Interviewer: Which residue stands out at this site?

Designer: An exposed leucine on a helix of the target, a DUF465 domain-containing protein from Cohaesibacter. The start of our 73-residue minibinder gathers around it, while the binder's second helix lies across the neighbouring surface. All structures and binding changes here are computed, and none is confirmed by measurement.

Interviewer: The target reads: MYHETHMLREEFPQEVDKLQTLMLDDEEFLKLAAEYTEVNRKILQIEHEERHASDFHLEELKKLRLALKDQVAARLQH

The starting binder reads: MARRLIKLFQELLANDEALVQYFPPLREQYEMYMEEVKERGDLSEQEQRDVAELIEVFNQAEAKFNALEAAAQ

What does methionine in place of the binder's Leu5 do?

Designer: Leu5, in the first helix, rests on that leucine, target Leu24. The modelled interface improves, making this the working design. Methionine keeps the contact, and its flexibility may help binder Arg4 form a new hydrogen bond to Leu24's backbone.

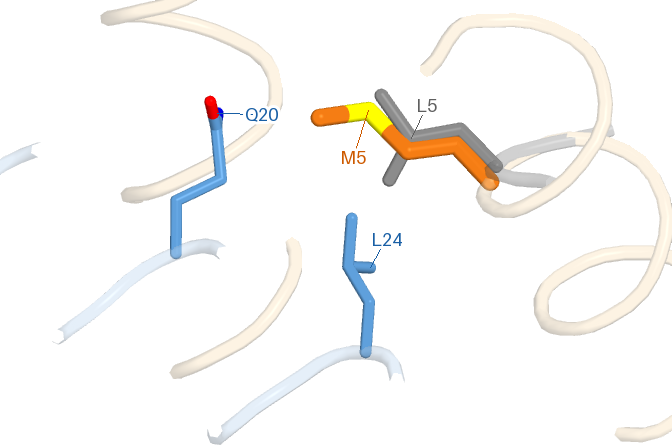
Methionine in place of Leu5 near target Gln20 and Leu24, with the old side chain gray, the new orange and target residues blue. Only one of the repeated predictions is pictured each time, with dashes for its possible hydrogen bonds; the text goes by what most predictions agree on, which may be fewer bonds.

Interviewer: And lysine in place of Leu8, with arginine in place of Pro24?

Designer: Leu8 touches target Leu24, while Pro24, in the second helix, grazes target Thr37. The modelled interface improves, and both are carried forward. Lysine keeps the Leu24 contact, and arginine lies against target Arg41. Added packing may outweigh their like charges, though neither substitution is isolated.

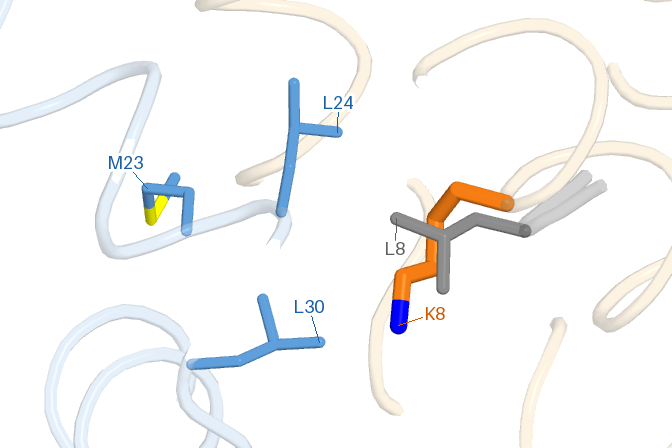
Lysine in place of Leu8, near target Met23, Leu24 and Leu30.

Interviewer: What about methionine in place of Arg24, with isoleucine in place of Glu36?

Designer: Arg24 leans on target Arg41, and second-helix Glu36 sits near the similarly charged target Asp17. The modelled interface deteriorates sharply. Methionine only brushes the target and isoleucine finds no lasting partner, so lost contact may outweigh the relief from repulsion.

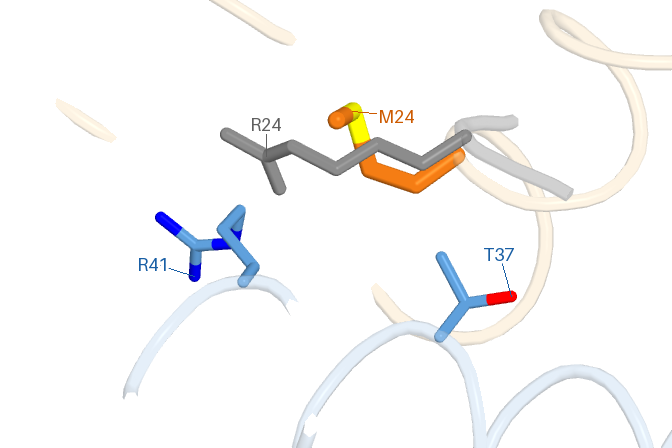
Methionine in place of Arg24, near target Thr37 and Arg41.

Interviewer: Glutamine in place of Glu36, alone?

Designer: That removes the charge beside target Asp17, and the modelled interface holds steady. Glutamine skims target Asp17 and Gln20, suggesting the repulsion costs little. Glu36 stays.

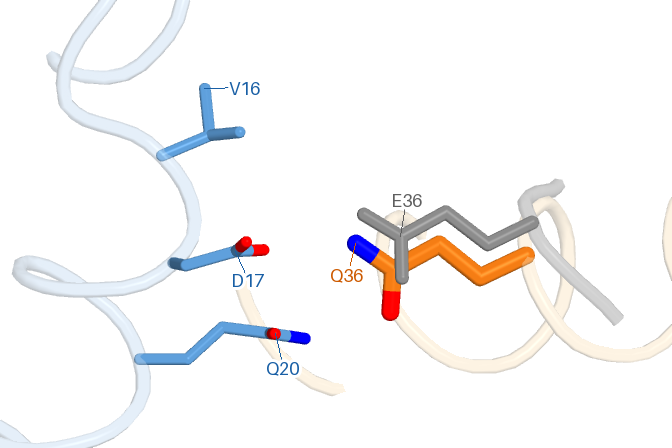
Glutamine in place of Glu36, near target Val16, Asp17 and Gln20.

Interviewer: Tyrosine in place of Glu28?

Designer: Glu28, in the second helix, touches target Met7. The modelled interface is essentially unchanged, so glutamate remains. Tyrosine keeps that contact and hydrogen-bonds to target Glu4, perhaps gaining little because water competes for such bonds.

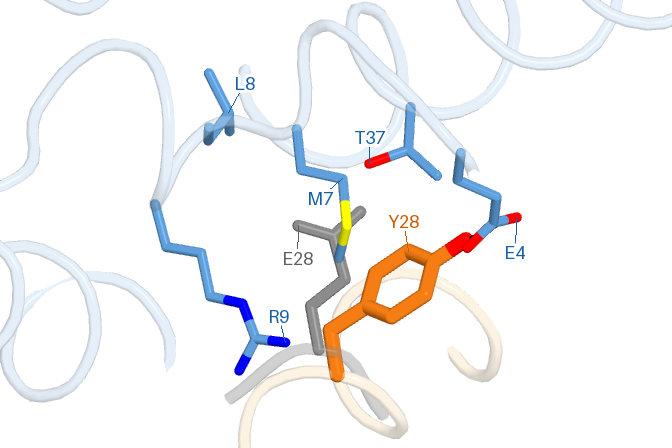
Tyrosine in place of Glu28, near target Glu4, Met7, Leu8 and Arg9.

Interviewer: Phenylalanine in place of Met1, plus aspartate in place of Arg4?

Designer: Met1, at the binder's tip, touches target Gln20 and Leu24, and Arg4 forms a salt bridge with target Asp25. Here the modelled interface deteriorates greatly. Phenylalanine scarcely reaches its neighbours, while aspartate turns attraction to Asp25 into likely repulsion. Either could contribute.

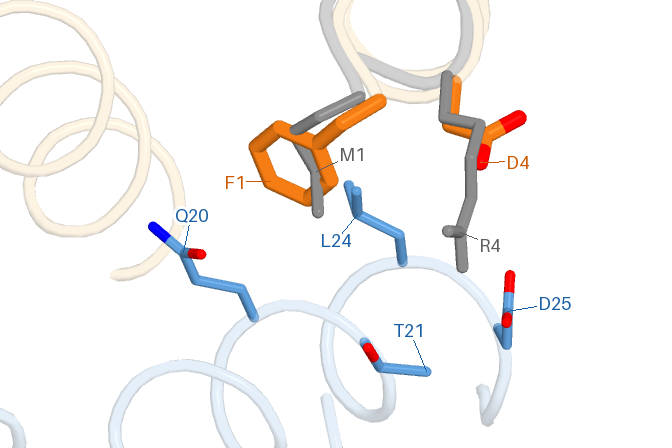
Phenylalanine in place of Met1 and aspartate in place of Arg4, near target Gln20, Leu24 and Asp25.

Interviewer: Alanine in place of Gln29?

Designer: Gln29, in the second helix, contacts target Gln20 and Met23, with a backbone hydrogen bond to Gln20. The modelled interface improves greatly, and alanine joins the working design. It loses the bond but keeps both contacts. Binder Pro25 now reaches target Leu30, binder Leu26 reaches target Met23, and binder Glu28 bonds to target Leu8's backbone. A small, helix-favoring residue probably lets the whole helix settle closer.

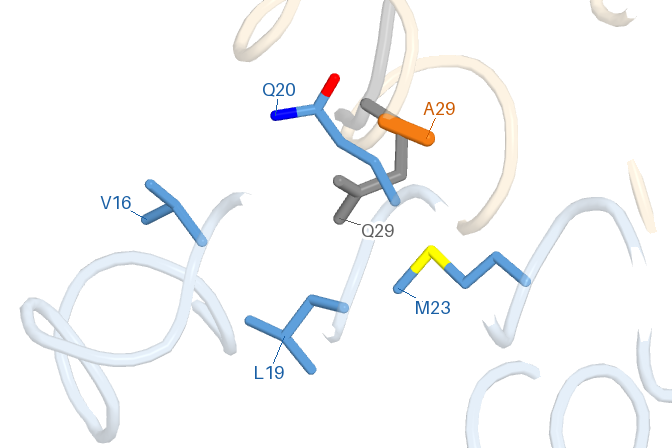
Alanine in place of Gln29, near target Val16, Leu19, Gln20 and Met23.

Interviewer: How does histidine in place of Arg4 fare?

Designer: Arg4 pairs with target Asp25. The modelled interface stays level, and arginine is retained. Histidine hydrogen-bonds to Asp25 and the backbone of target Leu24, plausibly compensating for the salt bridge.

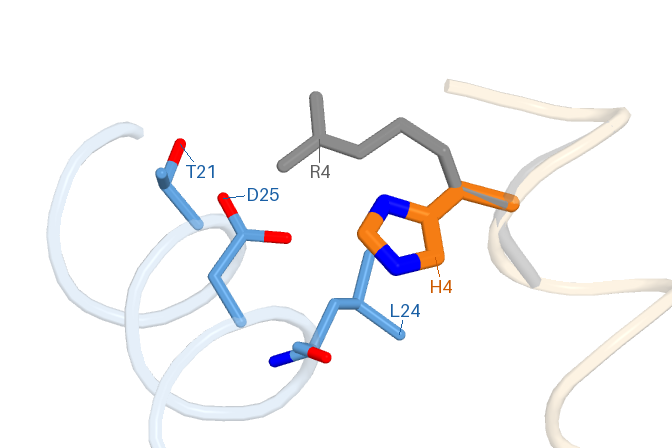
Histidine in place of Arg4, near target Thr21, Leu24 and Asp25.

Interviewer: Phenylalanine in place of both Arg4 and Leu26?

Designer: Arg4 has its salt bridge, and Leu26 nestles against target Met23 and Leu30. This variant's modelled interface deteriorates severely. Phe4 lies on target Leu24 and Asp25, while Phe26 trades Met23 for Leu24. The lost charge pair or the extra bulk could be responsible.

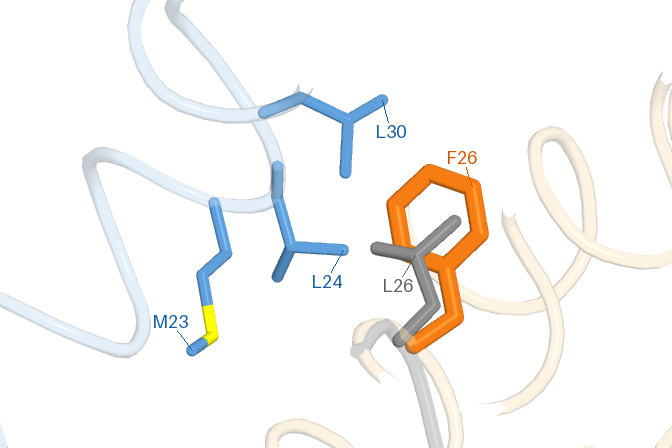
Phenylalanine in place of Leu26, near target Met23, Leu24 and Leu30.

Interviewer: Isoleucine in place of both Tyr22 and Pro25?

Designer: These second-helix residues both touch target Leu30 and Ala34, with Pro25 also covering Ala33 and Thr37. The modelled interface deteriorates steeply. Ile22 keeps only Leu30, Ile25 shifts toward target Met23, and binder Leu26 and Ala29 lose Met23. The branched side chains may unseat the helix.

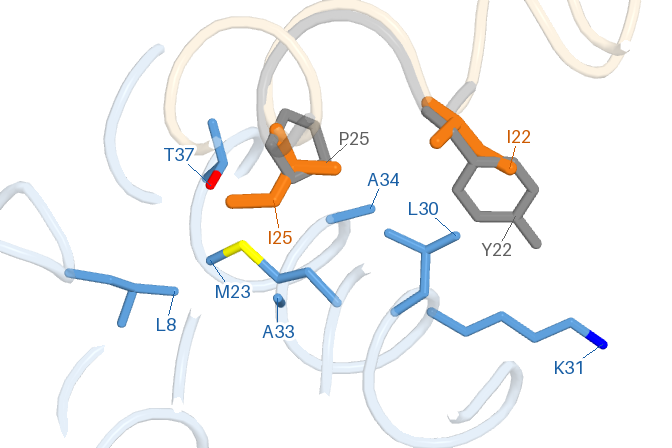
Isoleucine in place of Tyr22 and Pro25, near target Met23, Leu30, Ala33, Ala34 and Thr37.

Interviewer: Phenylalanine in place of Tyr22?

Designer: Tyr22 spans target Leu30 and Ala34. Little changes in the modelled interface, so tyrosine stays. Phenylalanine covers both and adds target Lys31, suggesting the hydroxyl is dispensable.

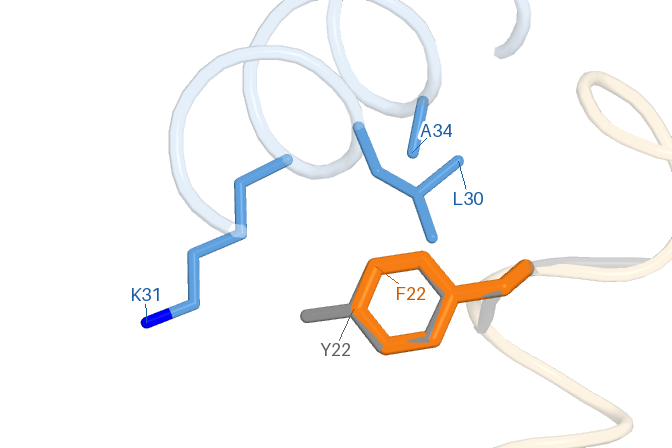
Phenylalanine in place of Tyr22, near target Leu30, Lys31 and Ala34.

Interviewer: Glutamine in place of Tyr22, with serine in place of Met32?

Designer: Tyr22 covers that same patch, while Met32, further along the helix, touches target Arg9, Val16, Leu19, Gln20 and Met23. The modelled interface deteriorates greatly. Glutamine retains only target Leu30, and serine offers just a hydrogen bond to Arg9. Lost hydrophobic packing at either position is the likely cause.

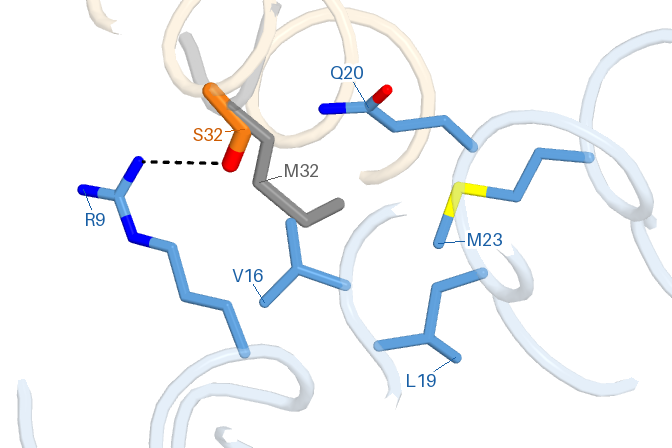
Serine in place of Met32, near target Arg9, Val16, Leu19, Gln20 and Met23.

Interviewer: Glutamine in place of Glu28, with lysine in place of Glu36?

Designer: Glu28 now lies along the target's Met7, Leu8 and Arg9, bonding to the backbone of the latter two. Glu36 bonds to target Gln20. The modelled interface deteriorates. Lysine keeps that bond and adds a salt bridge to target Asp17, but glutamine exchanges the backbone bonds for one to target Thr37, possibly a poor trade.

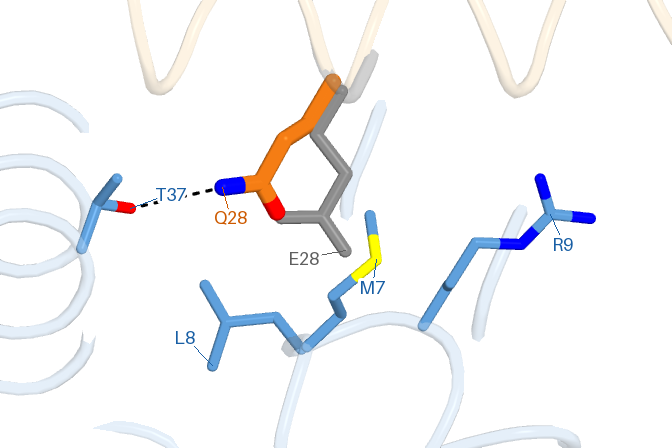
Glutamine in place of Glu28, near target Met7, Leu8, Arg9 and Thr37.

Interviewer: Valine in place of Arg4, with threonine in place of Arg24?

Designer: Arg4 pairs with target Asp25, and Arg24 rests on target Thr37 and Arg41. The modelled interface deteriorates sharply. Valine touches only target Leu24, and threonine only Thr37. Both may be too short, and a salt bridge from binder Glu69 to Arg41 apparently cannot compensate.

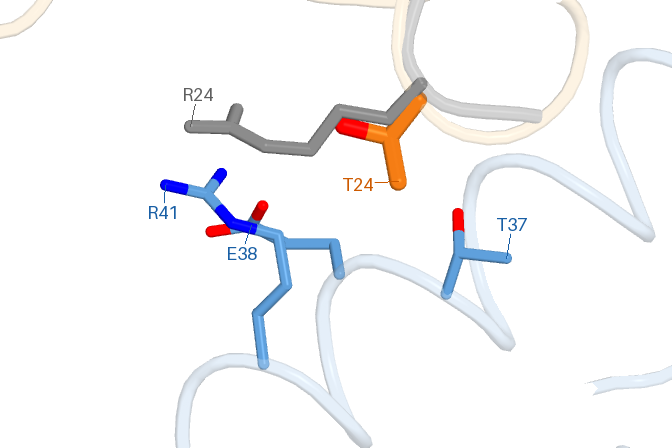
Threonine in place of Arg24, near target Thr37, Glu38 and Arg41.

Interviewer: Glutamine in place of Glu31?

Designer: Glu31, in the second helix, forms a salt bridge with target Arg9. The modelled interface is much the same, and glutamate stays. Glutamine hardly meets Arg9, so that bridge seems to add little.

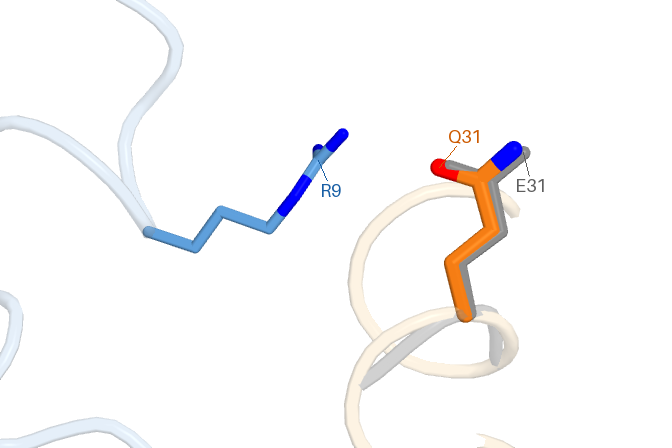
Glutamine in place of Glu31, near target Arg9.

Interviewer: Glutamate in place of Met1, with aspartate in place of Glu28?

Designer: Met1 touches target Leu24, and Glu28 holds the backbone of target Leu8 and Arg9. With this variant the modelled interface deteriorates. Glu1 has no stable partner, and Asp28 merely grazes target Met7 and Thr37, probably lacking the reach for those bonds. Either loss may matter.

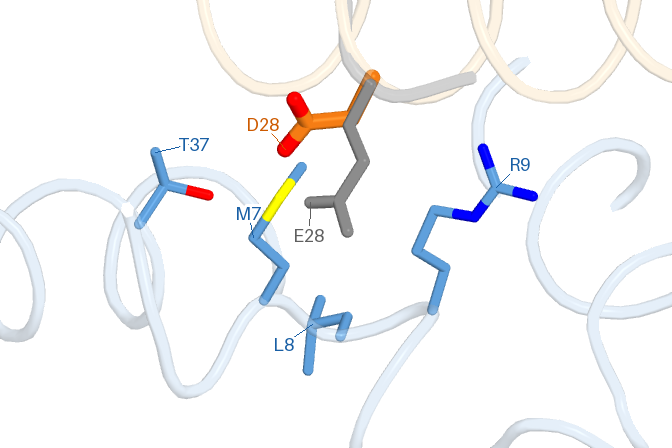
Aspartate in place of Glu28, near target Met7, Leu8, Arg9 and Thr37.

Interviewer: Which design ranks best overall?

Designer: The one carrying Met5, Lys8, Arg24 and Ala29, whose confidently predicted interface ranks far above the start: MARRMIKKFQELLANDEALVQYFRPLREAYEMYMEEVKERGDLSEQEQRDVAELIEVFNQAEAKFNALEAAAQ

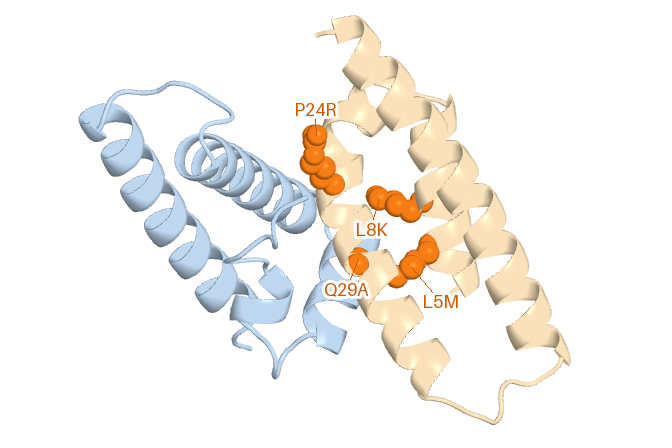
The final complex, with the target pale blue, the binder pale orange and side chains that differ from the start as orange spheres.

Interviewer: So what does this target want from a binder?

Designer: The predictions favor a closely seated second helix, most clearly through a small residue at binder position 29. Around it they favor an aromatic ring at 22, arginine at 24, proline at 25, leucine at 26 and methionine at 32 for packing, with glutamate at 28 reaching the target's backbone. In the first helix, they favor methionine at 5 against target Leu24, accept lysine at 8, and prefer arginine or histidine at 4 to engage target Asp25. The charges at binder positions 31 and 36 appear optional.

The warnings come from paired substitutions, so each is less certain. The predictions disfavor acidic or purely hydrophobic residues at 4, extra bulk at 25 and 26, losing the ring at 22, and shorter side chains at 24, 28 and 32.